# Editing a minibinder against a Ferrimicrobium Fic family protein

The starting design was a 63-residue minibinder that laid its first and third helices against a Fic family protein from Ferrimicrobium, possibly a single domain of it. All structures and binding outcomes here came from computer models, not measurements.

Target sequence: MIRPSLALIVIINTSVRDPDEFFDDEDDLDRVERVLQASENISDPILLAGLLMSRLARSQAFTEGNKRTALAVAHFVLQANGYDPEIYIPPDDTRISDYLLLAARGDNVEQEIIGVMASNAGALRAGQETSIPRSKRDFGFGSVT

Starting design: QDPEFMKKLKKLVKKMQKIMQTGDFSPENIEELEKLAGEFDDPEMVDFLKQLIAYAPFYNIFR

In silico complex, binder last:
């Protein structure tokens, strides 16, 4: 399984900042290293992507771009391991951005993020099938039968 | 954690930061950025940087 390194996460953070978001204050790279170390035993790329998204945003390791970095690292983990990031983290799903805001405030939302990712993958498969017939749920229809 | 690793990483980040701030993707700046990145044994990071450089002009077009 392909995992992000400390160096890759730092370069990703640099790439997602706006030009006016570079300050003299130092980032806290020890926090990034601790997040990586705490996740080293995770072997499922989907689970790792969700955990890193929540934990990097929550870490506040960077002076700017913590939420953007967390999202981009999750995309990297999925894509590098053969998964389509837009299936698990579609750009029109505002729940991910809402959870990222909560994580950046200090809330532990990793289970919620992973749940949304799993739900998105399941919903895509179900939405490509046919509509569910209403008659299937009518309990009165079984009166004779 | 390794002071020499951290020094190399800070140098790479400073170069990348300057390019991003100025928008100066000249061949000289790109060559120096790739040289600094090549000092790491990190093929995923190098691949990310190459992709970023290739798409940088198109990213600005969307703005």
């Amino acid at each position: 399984m392909i995992r992000p390194s400390l160096a890759l996460i730092v370069i990703i953070n640099t790439s997602v900042r706006d030009p006016d978001e570079f300050f003299d204050d130092e980032d806290d790279l020890d926090r990034v290293e601790r997040v990586l170390q705490a996740s080293e035993n995770i072997s499922d790329p989907i689970l790792l992507a969700g955990l890193l998204m929540s934990r990097l945003a929550r870490s506040q390791a960077f002076t700017e771009g913590n939420k953007r970095t967390a999202l981009a690292v999750a995309h990297f983990v999925l894509q590098a391991n053969g998964y389509d990031p837009e299936i698990y983290i579609p750009p029109d799903d505002t729940r991910i951005s809402d959870y990222l805001l909560l994580a950046a405030r200090g809330d532990n939302v990793e289970q919620e993020i992973i749940g949304v990712m799993a739900s998105n993958a399941g919903a895509l498969r179900a939405g490509q099938e046919t509509s569910i017939p209403r008659s299937k749920r009518d309990f009165g229809f079984g009166s004779v039968t | 954690q390794d002071p020499e690793f951290m020094k190399k990483l800070k140098k790479l980040v400073k170069k990348m930061q300057k390019i991003m701030q100025t928008g100066d993707f000249s061949p000289e700046n790109i060559e120096e950025l790739e040289k600094l990145a090549g000092e790491f044994d990190d093929p995923e990071m190098v691949d990310f940087l190459k992709q970023l450089i290739a798409y940088a002009p198109f990213y600005n077009i969307f703005r």

The main contact surface was a largely nonpolar target helix running from L6 to S15. Binder F5, L9, L12 and M16 lined it from helix 1, and M45, F48, L49 and L52 from helix 3. Binder Q17 and Q21 reached the target loop carrying P19 and F22, while binder D42 hydrogen-bonded to target S5.

1. The first candidate made M20→Y and Q21→E in helix 1, where M20 had touched target S15, and Q21 target P19 and F22. It was predicted to fall far short of the starting design. Y20 only grazed target P19, E21 found no stable partner, and the binder shifted. Glutamate may be unwelcome beside this acid-rich loop, though the tyrosine could equally be responsible.

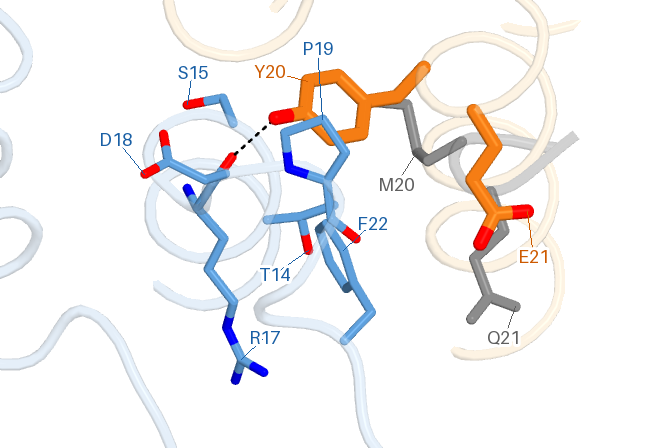
M20→Y and Q21→E near target S15, P19 and F22, with old side chains gray, new ones orange and target residues blue. Each close-up shows one of several predicted models, with close polar atoms joined by dashes; only those that persist from model to model count as bonds in the text.

2. Next came L9→V and Q17→Y in helix 1, replacing residues that lay against target A7 and V10, and target F22, respectively. Predicted binding was diminished. V9 moved along to target V10, I11 and T14, and Y17 met target P19. Helix 1 gained some contacts but lost those to target L29 and S15, suggesting that it had settled less favorably.

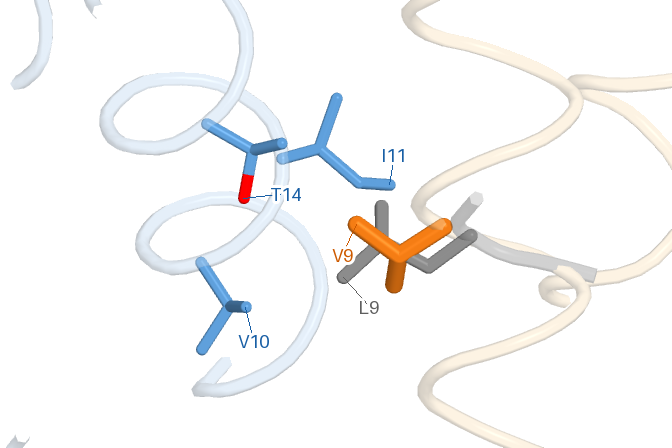
L9→V beside target V10, I11 and T14, with the old binder overlaid on the new pose.

3. Q17→M changed a contact with target F22, and R63→K changed the terminal residue, which had brushed target D18. With both applied, binding was expected to be greatly reduced. M17 still touched target F22, K63 lay against target R68, and binder L49 lost target I11. Neighboring positive charges might contribute, but these contacts hardly explain so large a drop.

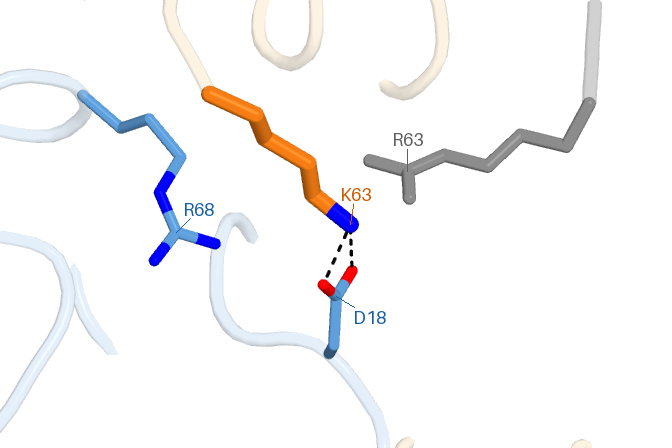
R63→K with target D18 and R68, the old binder overlaid on the new pose.

4. This candidate paired Q1→E, at a terminus that grazed target E33, with Q17→L, opposite target F22. The predicted verdict was severe impairment. The binder could not be placed reliably, so its contacts were unknown. Repulsion from target E33 and loss of the polar glutamine at 17 were both possible causes.

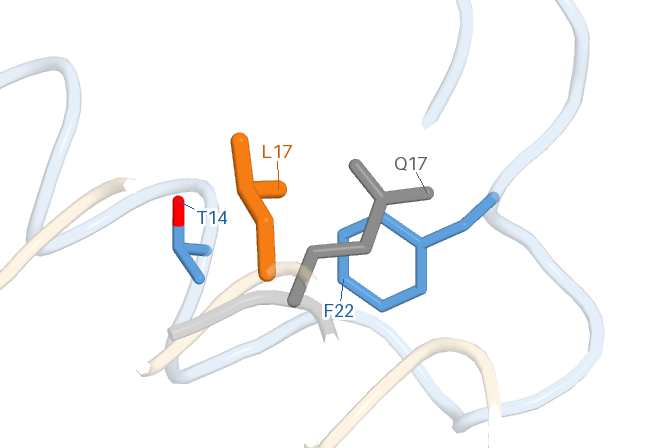
Q17→L near target T14 and F22.

5. M45→V altered a helix 3 residue resting on target A7, L8 and I11, while R63→Q removed the arginine near target D18. Modelled binding showed essentially no gain and no loss, and neither edit was kept. V45 preserved the same contacts and Q63 had no lasting ones. A smaller aliphatic side chain apparently sufficed at 45.

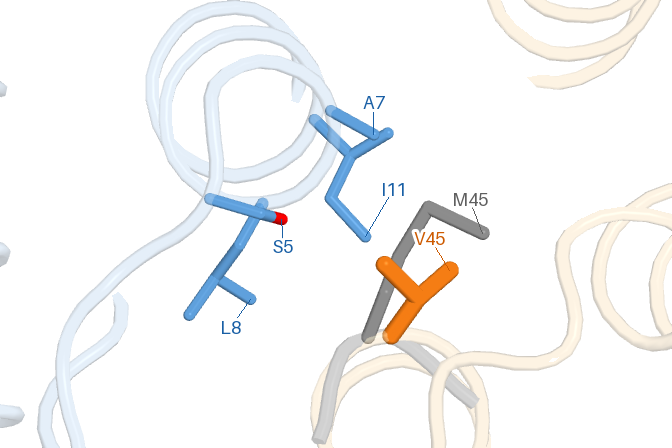
M45→V beside target S5, A7, L8 and I11.

6. L9→H and V13→I were assessed together in helix 1. L9 had covered target A7 and V10, while V13 only skimmed target V10, I11 and T14. The candidate was predicted to underperform the starting design by a wide margin, and no dependable pose emerged. Polar histidine may have suited this nonpolar patch poorly, or isoleucine may have crowded it.

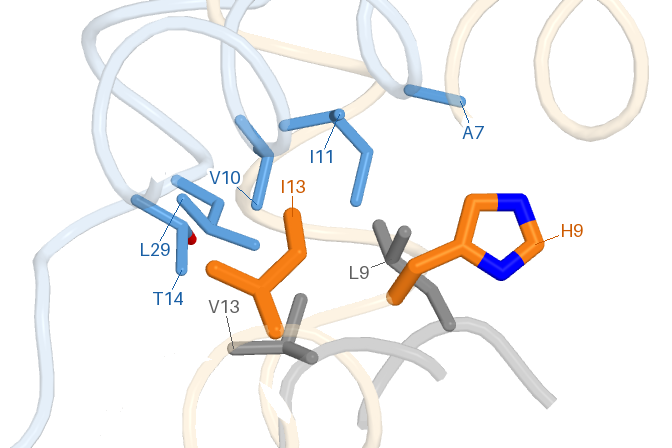
L9→H and V13→I overlaid on the earlier pose near target A7, V10, I11 and T14.

7. Here M16→T shortened a helix 1 residue spanning target I11, T14 and S15, and D42→Y replaced the loop residue bonded to target S5. Computed binding was weakened. T16 reached only target T14. Y42 hydrogen-bonded to the backbone of target R3 and touched P4, L8 and F76, but the binder moved and its F48 left target I11 and S15. The new peripheral contacts seemingly could not repay the central losses.

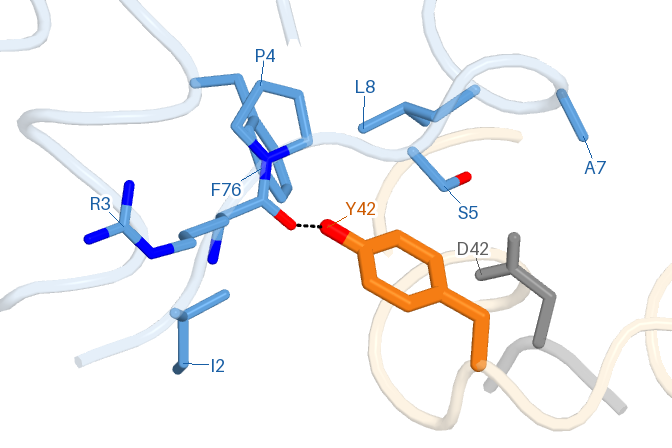
D42→Y among target R3, P4, S5, L8 and F76.

8. L9→W and V13→L enlarged the helix 1 residues that met target A7 and V10 and skimmed V10, I11 and T14. With these applied, predicted binding fell sharply. The model gave no trustworthy placement. The added bulk plausibly kept the helices from lying close together.

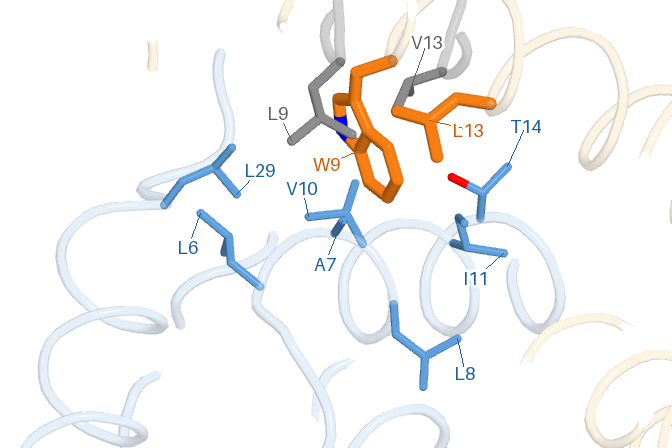
L9→W and V13→L near target A7, V10, I11 and T14.

9. F5→Y and Q21→N edited opposite ends of helix 1, where F5 had touched target L6 and A7, and Q21 target P19 and F22. The predicted verdict was improvement, making this the best design so far. In a shifted pose, Y5 hydrogen-bonded to the backbone of target A7, and N21 retained target P19. The added hydroxyl may have helped, although neither edit was tested alone.

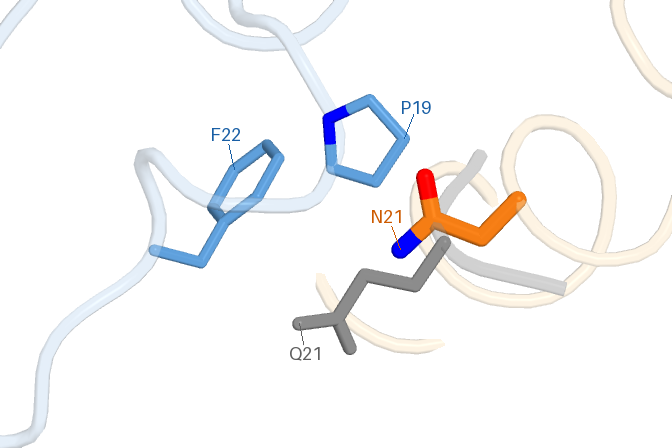
Q21→N beside target P19 and F22.

10. L9→R and M16→F replaced the helix 1 contacts to target A7 and V10 and to target I11, T14 and S15. This candidate was dropped, being predicted to bind far worse than the best design so far. It adopted a different pose, with R9 touching target L6 and L29 and forming a salt bridge to E33, while F16 kept only target I11. The charge pair apparently could not replace the original nonpolar fit.

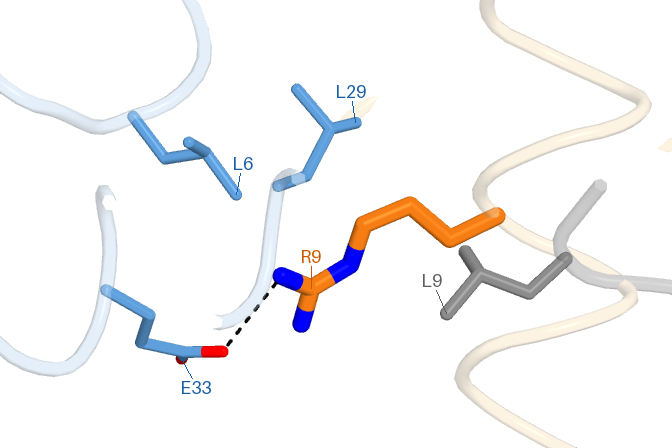
L9→R with target L6, L29 and E33, the old binder overlaid on the new pose.

11. Y5→E and M20→Q were assessed next, replacing the hydrogen bond to target A7 and the contact with target S15. In the prediction, the candidate performed like the best design so far, which stayed in place. E5 had no consistent partner and binder N21 lost target P19, but Q20 bonded to the backbone of target T14. Either the changes offset each other or the Y5 bond mattered little.

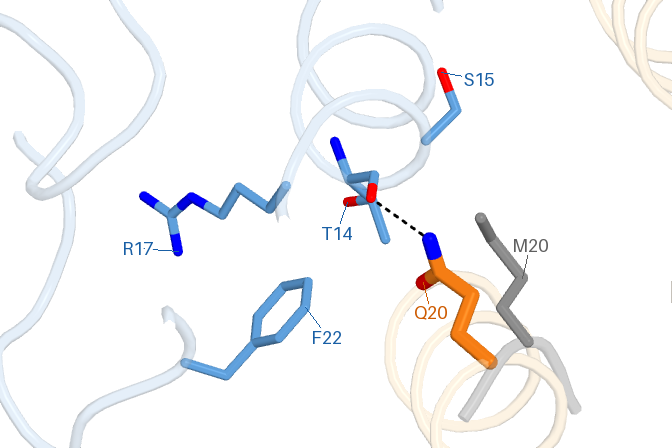
M20→Q near target T14, S15, R17 and F22.

12. K10→Y replaced a helix 1 lysine that brushed target E26, and Q51→A trimmed a helix 3 residue touching target F139. Predicted binding was greatly diminished. Neither new residue held a contact, and binder M6 slipped off target L29. Losing a favorable charge, the support against F139, or both may have unsettled the pose.

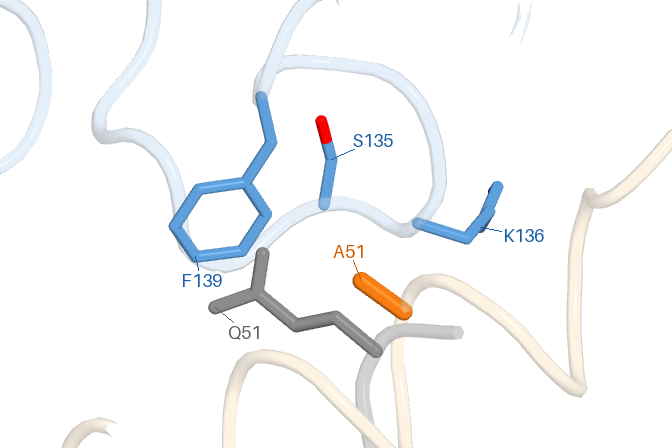
Q51→A near target S135, K136 and F139.

13. M20→L changed the residue against target S15, and A56→R lengthened a loop residue with no regular target partner. With these applied, binding was expected to be enhanced, and the candidate became the best design so far. L20 met target F22, while R56 hydrogen-bonded to the backbone of target S15 and R17. Binder E44 and F48 gained target A80 and F76, though some other contacts lapsed. Both edits plausibly helped secure the end of the target helix.

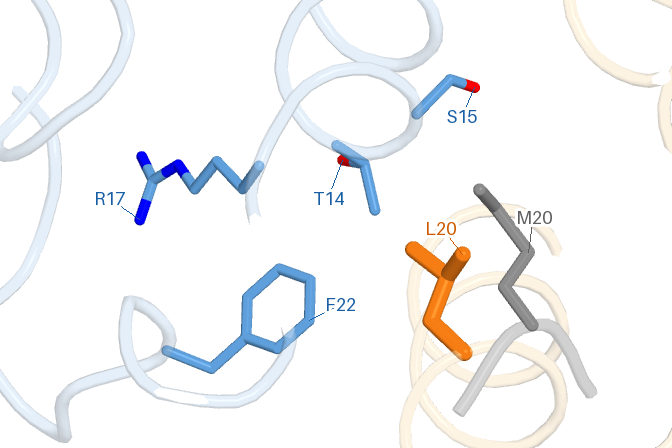
M20→L near target T14, S15, R17 and F22.

14. F40→L altered a helix 2 contact with target A7, and F48→Y added a hydroxyl to the helix 3 ring against target I12, F76 and F141. The computed verdict was strong impairment. L40 scarcely reached target A7, Y48 moved to target L8, I11 and I12, and binder L20 lost target F22. A hydroxyl in nonpolar surroundings or the smaller residue at 40 could account for this.

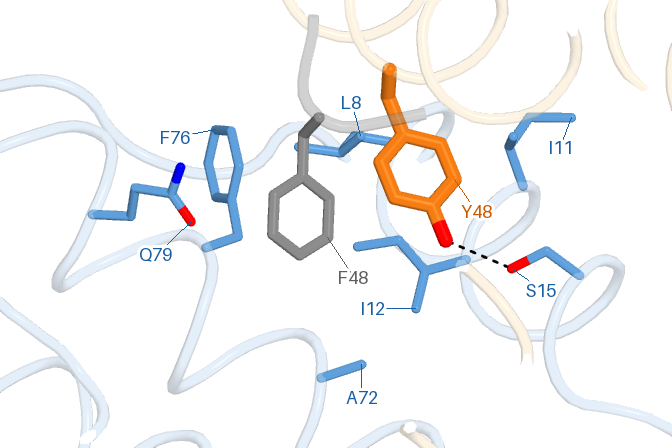
F48→Y among target L8, I11, I12 and F76.

15. P43→F and M45→G changed helix 3 residues that touched target I2, and target A7 and L8, respectively. The candidate was predicted to bind much worse and was discarded. F43 found no firm contact, G45 only skimmed target L8 and F76, and binder Y5 and L20 lost target A7 and F22. Glycine probably left a cavity and loosened the helix, though removing the proline may also have mattered.

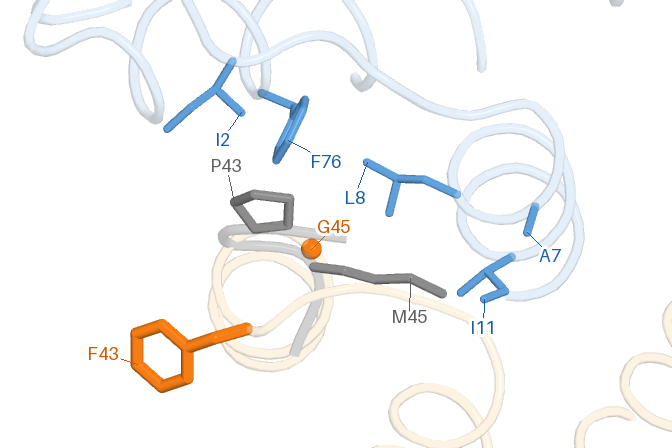
P43→F and M45→G near target I2, A7, L8 and F76.

16. N21→K and M45→L were assessed together. N21 by now only grazed target P19 and F22, and M45 rested on target A7 and L8. The candidate was predicted to outperform the best design so far and replaced it. K21 lay against target F22, L45 added target I11, and binder Q1 engaged target E33, although contacts to target Q79 and A80 were lost. Leucine may have filled its site better, and lysine may have suited the acidic loop.

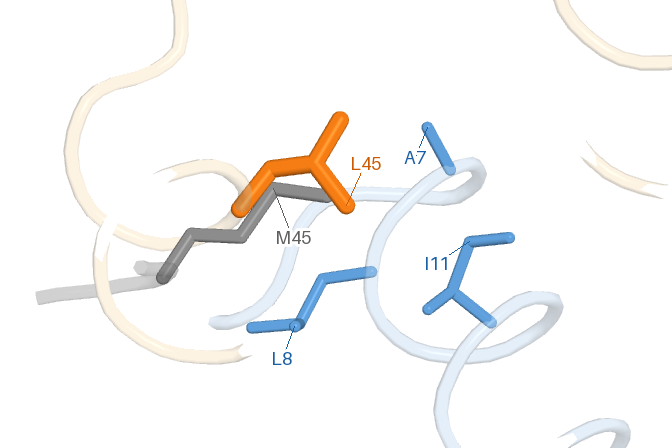
M45→L beside target A7, L8 and I11.

Candidate 16 was the best overall, carrying F5→Y, M20→L, Q21→K (by way of asparagine), M45→L and A56→R. It had a confidently modelled interface and was predicted to bind far better than the start.

Final design: QDPEYMKKLKKLVKKMQKILKTGDFSPENIEELEKLAGEFDDPELVDFLKQLIAYRPFYNIFR

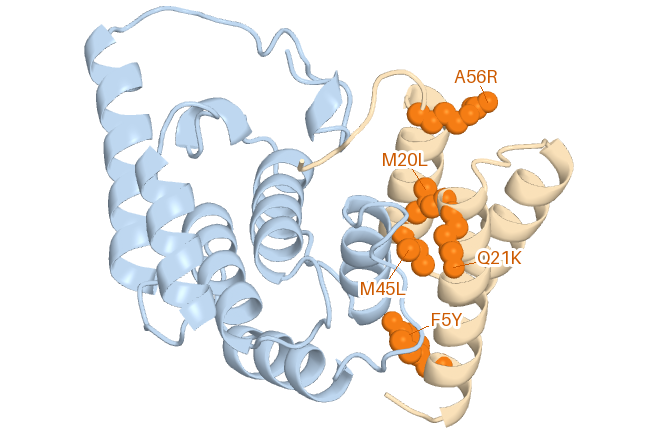
The final complex, with the target pale blue, the binder pale orange and side chains that differ from the start shown as orange spheres.

The predictions favor a close nonpolar fit around target A7, L8, V10 and I11. On the binder, that means leucine at 9, methionine at 16, an aliphatic residue at 45, preferably leucine, and phenylalanine at 48, supported by L12, F40, L49 and L52. Toward target F22, they favor Q17, L20 and K21. At the edges, Y5 and D42 supply hydrogen bonds, although position 5 seemed tolerant. R56 arrived with a predicted gain, but its backbone bonds were not among the final interface's main contacts.

The predictions argue against shrinking, enlarging or charging position 9, nonpolar or aromatic replacements at 17, tyrosine at 20 or 48, glycine at 45, and giving up K10 and Q51 together. Because edits came in pairs, these preferences remain inferences. New hydrogen bonds or salt bridges did not rescue candidates that lost central packing.